# Mutating a nanobody against a STAS domain-containing protein

Target, a STAS domain-containing protein from Pseudomonadota: MSQMTVEDANTWHLSGELTFATVSALFAELHQRAQQTWPQTIDLRDVTHTDSAGLALLIELRRQTQNSPLVFRNLPTQMMTLANVHSVQALLI

Starting nanobody, numbered sequentially along its chain: QVQLQESGGGLVQPGGSLRLSCIASGRTSSISMMGWFRQVPGKERTFVSGILWDFGATYYVNSVKGRFTISRDRAKNTVYLQMNSLKPEDTAVYYCAAFSFSTAKWYWGQGTQVTVSS

Here is the predicted structure of the unmutated complex.
Amino acid sequence: MSQMTVEDANTWHLSGELTFATVSALFAELHQRAQQTWPQTIDLRDVTHTDSAGLALLIELRRQTQNSPLVFRNLPTQMMTLANVHSVQALLI
Amino acid sequence: QVQLQESGGGLVQPGGSLRLSCIASGRTSSISMMGWFRQVPGKERTFVSGILWDFGATYYVNSVKGRFTISRDRAKNTVYLQMNSLKPEDTAVYYCAAFSFSTAKWYWGQGTQVTVSS
Repeated sequence: MSQMTVEDANTWHLSGELTFATVSALFAELHQRAQQTWPQTIDLRDVTHTDSAGLALLIELRRQTQNSPLVFRNLPTQMMTLANVHSVQALLI
Repeated sequence: QVQLQESGGGLVQPGGSLRLSCIASGRTSSISMMGWFRQVPGKERTFVSGILWDFGATYYVNSVKGRFTISRDRAKNTVYLQMNSLKPEDTAVYYCAAFSFSTAKWYWGQGTQVTVSS
């Protein structure tokens, strides 16, 4: 399961699994809410598990916010390991 | 937006093999992942296998690991499912699926029947 909640006007909170099974539904929810505006920050402190699909999700979110790039906080260690394997660490910081 | 066309289904004996193909057309540049789902009459469509379009990472439901292999040819906008050691419980309609980042939606083919029967 994955969840997105709005912490405040500038920060959204993702929790649960960011995996191949969850990222499409999660992206659809983020995309719908972002029709109004993107936050400044997405906080990942309660993400419990991720794989390369979760990484692909974050990269796409950064791509869609290139003019005012999202800040990711509390990136899981597993996410940074995957980013290093795919040589895309710079796209997350 | 994205159109998907499956091929390669058919009737095969237990232990046999089939290779499914799925060609994507339309606005394919936004495809983030593709995969295969299957459906038995009266039941929900269930995940079989998927592949991340850019990274190439592959995913399988446990019941097909070691028997099925998903692959892609990005130049042809095509995903394949090599199905080996087929069992009667693999009998289903197999659907190709693609998720688009541009529309935040899944797109589906019309399905191809796979029947494993002695």

All structures and outcomes here are computed predictions, untested by experiment.

## Design 1: Y59V and S102H

Q: Binder Y59, in CDR2, rests against target F20 and D51 and hydrogen-bonds to the A53 backbone. Binder S102, in CDR3, grazes target H31. Does Y59V with S102H improve predicted binding, or is it a liability?

A: It's a liability, so the starting nanobody remains the reference for comparison. V59 touches target F20, D51 and S52, H102 has no stable partner, and binder F99 loses target F27. Valine cannot supply tyrosine's hydrogen bond, which may contribute.

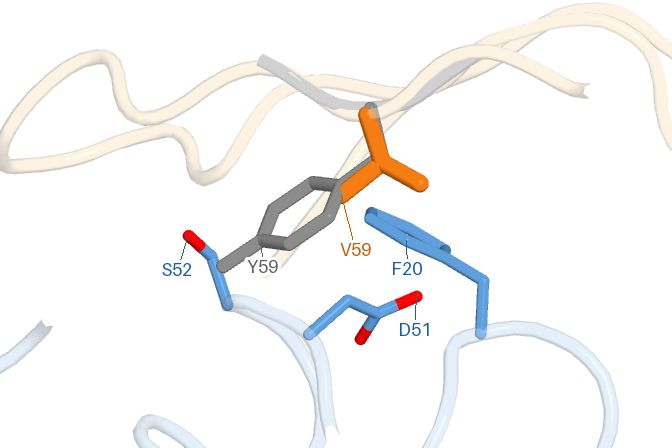
Y59V near target F20, D51 and S52, with the old side chain overlaid in gray, the new one orange and target residues blue. The close-ups each come from a single predicted structure, whose polar contacts are dashed; some don't hold up in repeat predictions, and the text doesn't count them.

## Design 2: I51S, S102G and W106L

Q: Binder I51 brushes target F20, and binder S102 grazes target H31. W106, in CDR3, lies against target S24 and hydrogen-bonds to it. Is the I51S, S102G, W106L variant a predicted gain, loss, or neutral for binding?

A: A large loss, with no reliable bound position. Leucine lacks tryptophan's broad ring and hydrogen-bond donor, a plausible cause, though the other mutations may also unsettle their loops.

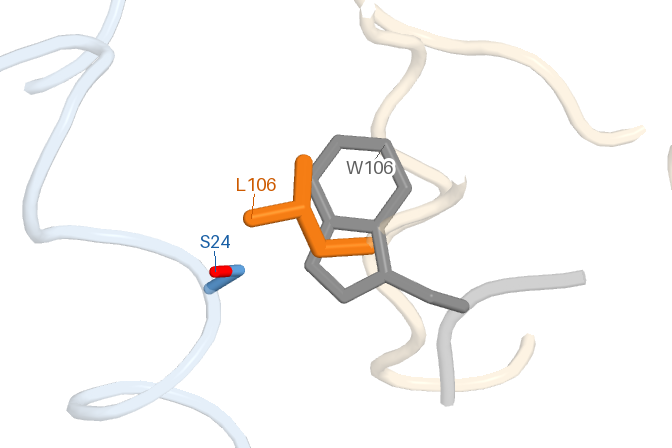
W106L beside target S24.

## Design 3: I31N and S102Y

Q: Binder I31, in CDR1, has no lasting target contact, and S102 only grazes target H31. Would the I31N, S102Y variant be preferred over the reference for engaging the target?

A: Yes, it is predicted to bind better and becomes the reference. N31 lightly touches target I59, E60 and R63, while Y102 leans on target R63. The binder's F101 backbone gains a hydrogen bond to target Q64. Asparagine and tyrosine may both suit this largely polar stretch of helix, but their effects cannot be separated.

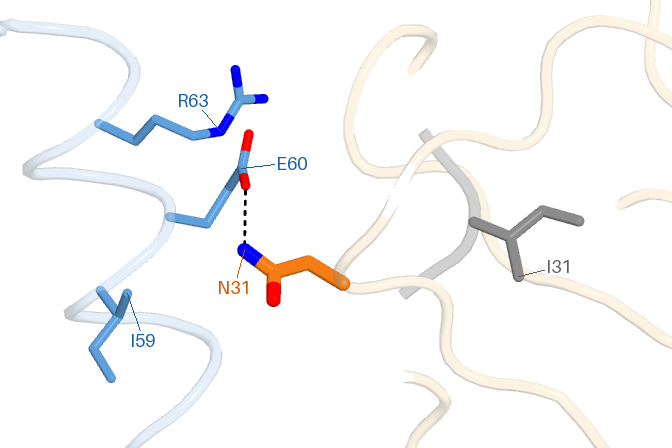
I31N near target I59, E60 and R63.

## Design 4: M33L, L52P and Y59M

Q: Binder M33 contacts target F20 and V23, and binder L52 contacts target F20, S52 and A53. Binder Y59 meets target F20 and D51 and hydrogen-bonds to the A53 backbone. Do M33L, L52P and Y59M improve predicted binding, or are they a liability?

A: Neither; they are about neutral, and the reference stays. L33 and M59 both touch target F20 and A53, while P52 keeps only target S52. The hydrogen bonds from binder positions 59 and 101 disappear. New contacts may compensate: binder F37 reaches target F20, and the binder's A57 backbone hydrogen-bonds to target S52.

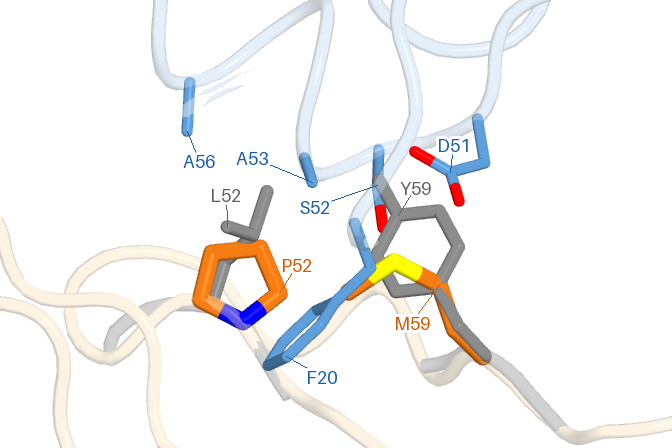
Y59M and L52P among target F20, D51, S52, A53 and A56.

## Design 5: F55L, F99Y and F101D

Q: Binder F55 sits against target L55, A56 and H86, and binder F99 against target S24 and F27. Binder F101 meets target F27 and E60, its backbone bonding to Q64. Are F55L, F99Y and F101D together a predicted gain, loss, or neutral?

A: A large loss, and the binder cannot be placed with confidence. Aspartate likely fits poorly beside the nonpolar ring of target F27, although shrinking F55 or adding a hydroxyl to F99 could also hurt.

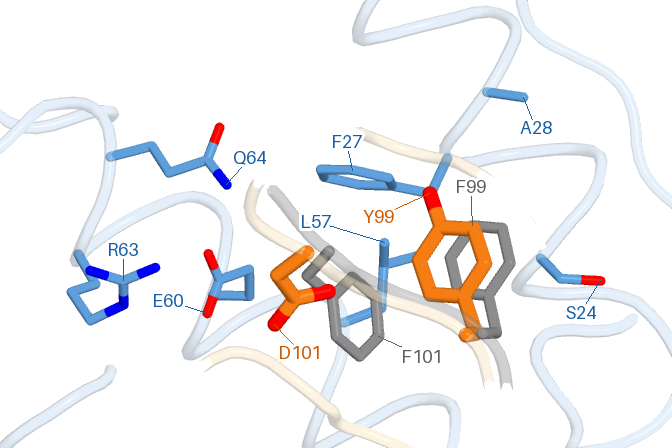
F101D and F99Y laid onto the reference pose, near target S24, F27, E60 and Q64.

## Design 6: I51G, L52R and F101D

Q: Binder I51 brushes target F20, binder L52 covers target F20, S52 and A53, and binder F101 engages target F27, E60 and Q64. Would the I51G, L52R, F101D variant be preferred over the reference?

A: No, the reference is predicted to bind far better. No dependable complex emerges. Charges replace hydrophobic side chains in both CDR2 and CDR3, and burying them is probably costly.

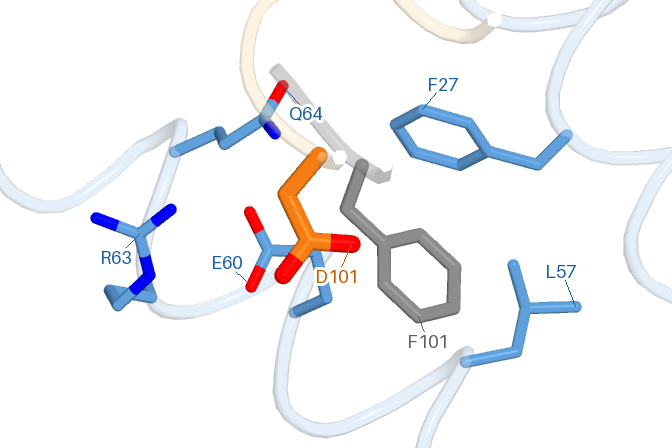
F101D laid onto the reference pose, near target F27, L57, E60, R63 and Q64.

## Design 7: Y59H, F101Q and W106L

Q: Binder Y59 engages target F20, D51 and A53, binder F101 meets target F27, E60 and Q64, and binder W106 holds target S24. Do Y59H, F101Q and W106L improve predicted binding, or are they a liability?

A: They are a severe liability, leaving the bound position uncertain. Each mutation replaces a large aromatic side chain, so lost packing surface is a likely cause, though none can be blamed alone.

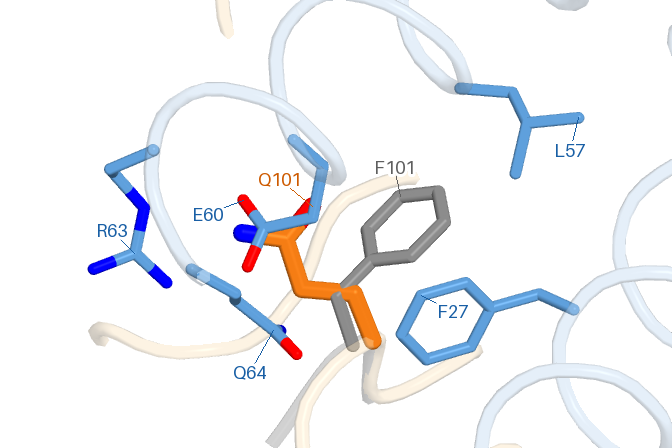
F101Q laid onto the reference pose, near target F27, L57, E60, R63 and Q64.

## Design 8: F99Y, Y102H and A104G

Q: In the binder's CDR3, F99 contacts target S24 and F27, Y102 contacts target R63, and A104 nestles against target F27, A28 and H31. Is the F99Y, Y102H, A104G variant a predicted gain, loss, or neutral?

A: A large loss. Y99 keeps only target S24, H102 just skims target E60 and R63, and G104 scarcely reaches target F27. The hydrogen bond to target Q64 also goes. Adding a hydroxyl and removing alanine's methyl probably loosen the nonpolar packing around target F27.

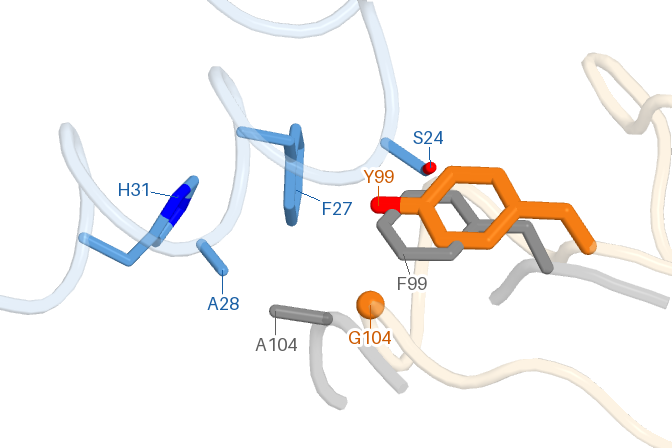
F99Y and A104G facing target S24, F27, A28 and H31.

## Design 9: M34L and L52I

Q: Binder M34 brushes target F20, while binder L52 rests on target F20, S52 and A53. Would the M34L, L52I variant be preferred over the reference?

A: Yes, it is predicted to bind better and becomes the reference. L34 still only brushes target F20, and I52 keeps target F20 and A53 but loses S52. These contacts do not explain the gain.

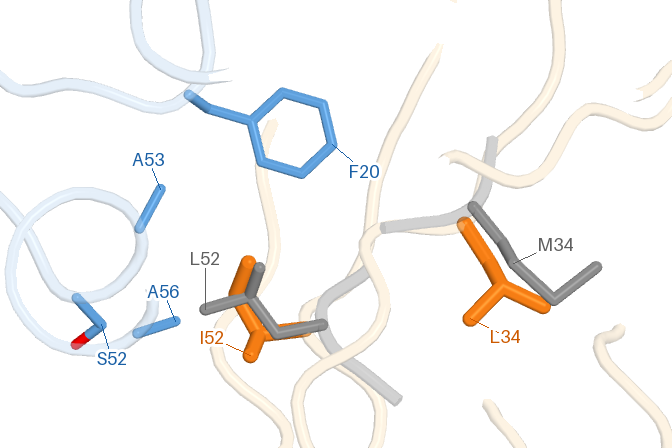
L52I and M34L with target F20, S52, A53 and A56.

## Design 10: L34M and Y59R

Q: Binder L34 grazes target F20. Binder Y59 lies against target F20 and D51 and hydrogen-bonds to the backbone of S52 and A53. Does L34M with Y59R improve predicted binding, or is it a liability?

A: It's a liability. M34 grazes target F20, while R59 keeps contact with that ring and forms a salt bridge with target D51. The salt bridge may not repay the lost backbone hydrogen bonds, though undoing M34L could also matter.

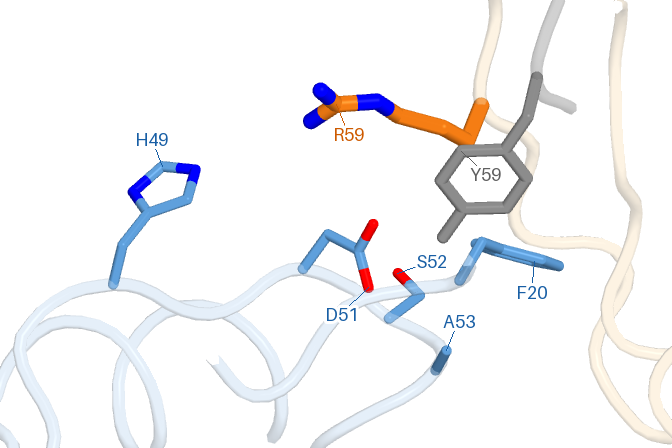
Y59R near target F20, H49, D51, S52 and A53.

## Design 11: M33L, A57D and S100L

Q: Binder M33 contacts target F20 and V23, binder A57 skims target S52, and binder S100 has no stable target contact. Are M33L, A57D and S100L together a predicted gain, loss, or neutral?

A: A gain, and this becomes the reference. D57 hydrogen-bonds to target S52 and H86, L33 keeps target F20, and L100 stays unengaged. Binder N31 now hydrogen-bonds to target E60 and the A56 backbone. These polar links plausibly outweigh the bonds lost to target A53 and Q64.

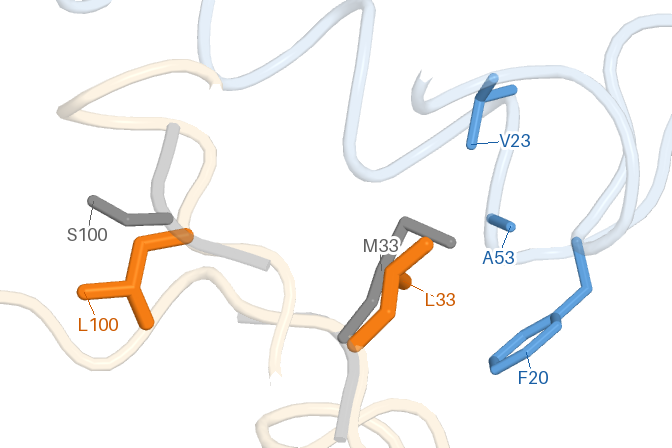
M33L and S100L, with target F20, V23 and A53.

## Design 12: Y59P and Y102N

Q: Binder Y59 now rests on target F20 and D51, hydrogen-bonding to the latter. Binder Y102 lightly touches target H31, E60 and Q64. Would the Y59P, Y102N variant be preferred over the reference?

A: No, the reference is expected to bind far better. P59 touches only target D51, N102 has no lasting contact, and binder N31 loses its bond to target E60. Proline gives up target F20 and may also distort the binder's backbone.

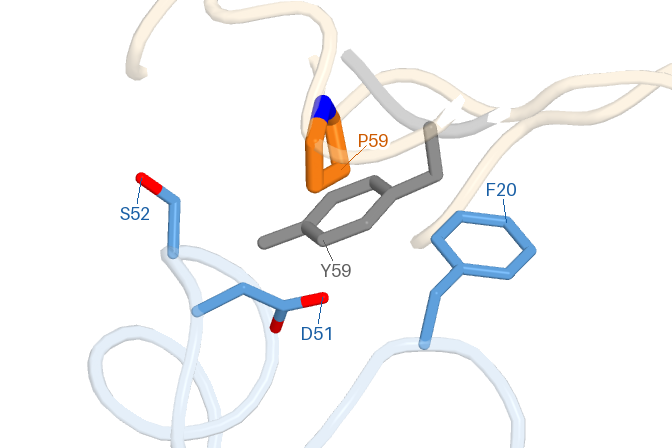
Y59P near target F20, D51 and S52.

## Design 13: N31L and I52M

Q: Binder N31 hydrogen-bonds to target E60 and the A56 backbone, and binder I52 contacts target F20, S52 and A53. Does N31L with I52M improve predicted binding, or is it a liability?

A: It's a liability. M52 keeps the same partners, but L31 has no stable ones, and binder F55 and F101 lose target I59 and V23, respectively. The missing amide at position 31 is a likely cause.

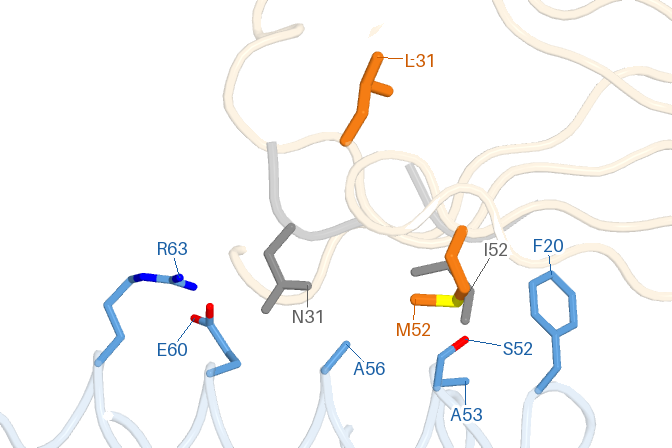
I52M and N31L with target F20, S52, A53, A56, E60 and R63.

## Design 14: N31I and I52V

Q: Binder N31 bonds to target A56 and E60, while binder I52 sits against target F20, S52 and A53. Is the N31I, I52V variant a predicted gain, loss, or neutral?

A: A large loss. I31 makes no lasting contact, V52 keeps the same partners, and binder D57 loses its bond to target H86. The lost hydrogen bonds probably matter, and the smaller valine may fill its space less well.

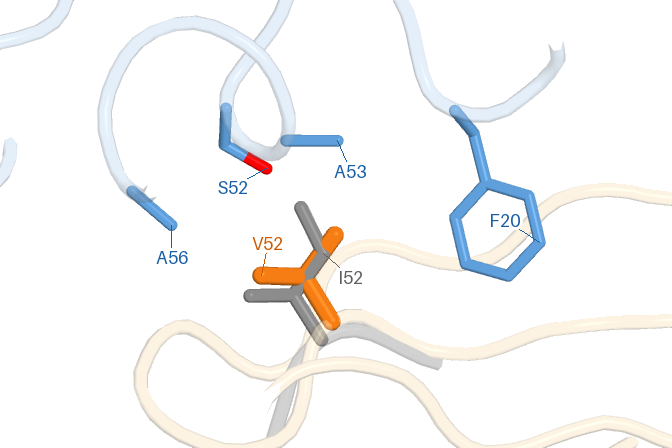
I52V beside target F20, S52, A53 and A56.

## Design 15: N31I and L100T

Q: Binder N31 bonds to target A56 and E60, whereas binder L100 has no stable partner. Would the N31I, L100T variant be preferred over the reference?

A: No, the reference is predicted to bind better. Neither new residue holds the target, and binder F55 and F101 again lose target I59 and V23. Since position 100 is unengaged either way, losing asparagine is the likelier cause.

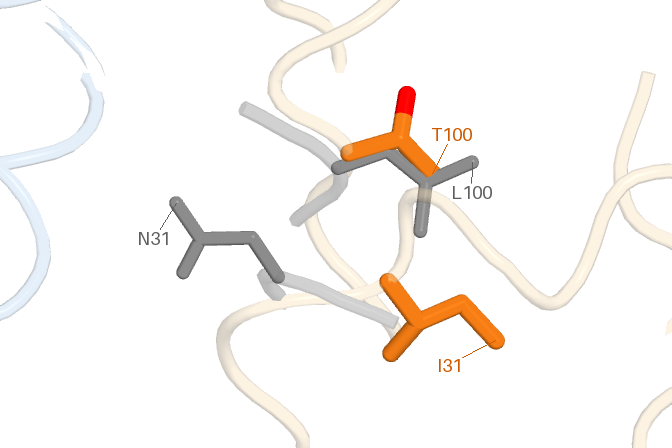
N31I and L100T, with no target residue close enough to draw.

## Design 16: D57E and Y102R

Q: Binder D57 hydrogen-bonds to target S52 and H86, and binder Y102 skims target H31, E60 and Q64. Does D57E with Y102R improve predicted binding, or is it a liability?

A: It's a liability. The binder sits differently, and neither new residue keeps a stable contact. Glutamate preserves the charge but may be too long for aspartate's hydrogen bonds, though the changed pose and Y102R cloud that reading.

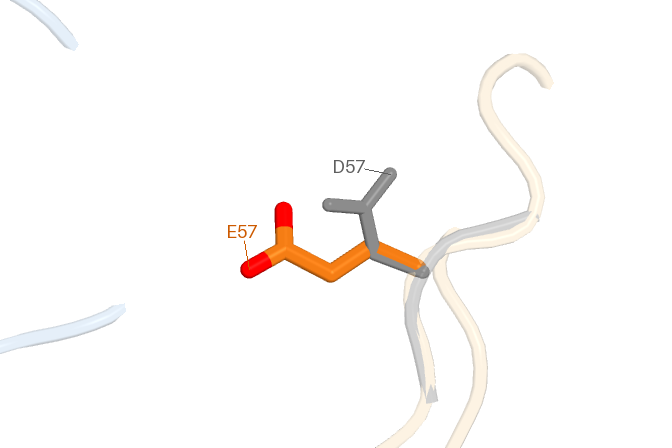
D57E, with no target residue near enough to show.

## Design 17: L33Y and Y59W

Q: Binder L33 and Y59 both rest on target F20, and Y59 also hydrogen-bonds to target D51. Is the L33Y, Y59W variant a predicted gain, loss, or neutral?

A: A large loss. Y33 hydrogen-bonds to target S52 and touches A53, while W59 moves onto target S52, L55 and H86. Binder positions 33, 52 and 59 all lose target F20, suggesting that the bulkier rings do not fit around it.

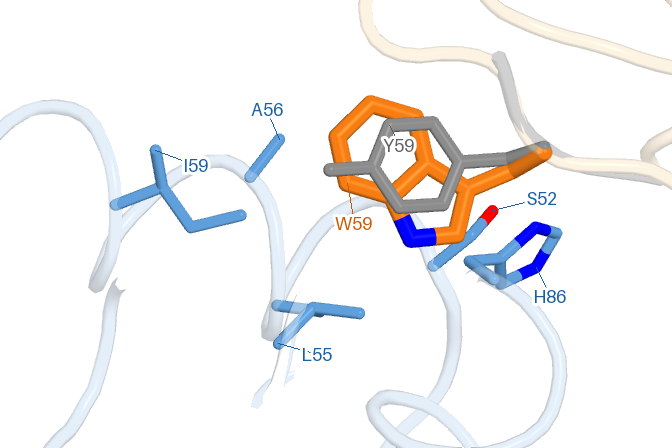
Y59W near target S52, L55, A56, I59 and H86.

## What this target wants from a binder

Design 11 is the best overall, with a confidently modelled interface and far better predicted binding than the start. It carries I31N, M33L, M34L, L52I, A57D, S100L and S102Y.

Final sequence: QVQLQESGGGLVQPGGSLRLSCIASGRTSSNSLLGWFRQVPGKERTFVSGIIWDFGDTYYVNSVKGRFTISRDRAKNTVYLQMNSLKPEDTAVYYCAAFLFYTAKWYWGQGTQVTVSS

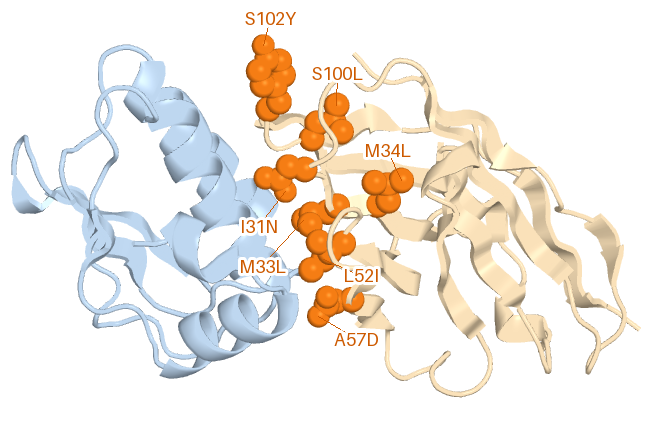
The final complex, with the target pale blue, the binder pale orange and mutated side chains as orange spheres.

The predictions favor hydrophobic packing around target F20 and F27. Binder L33, F47, I52 and Y59 surround target F20, pairing medium aliphatic side chains with aromatic rings. Binder F99, F101 and the small A104 meet target F27, with binder W106 on nearby target S24. Binder F55 adds an aromatic ring against target L55, A56, I59, H86 and V88.

They also favor well-placed hydrogen bonds: asparagine at binder position 31 for target A56 and E60, aspartate at 57 for target S52 and H86, and tyrosine at 59 for target D51.

They disfavor charges at binder positions 52 and 101, nonpolar residues at 31, proline at 59, extra bulk at 33 and 59, and loss of the rings at 101 and 106. Because every design combines mutations, each single-position preference remains an inference.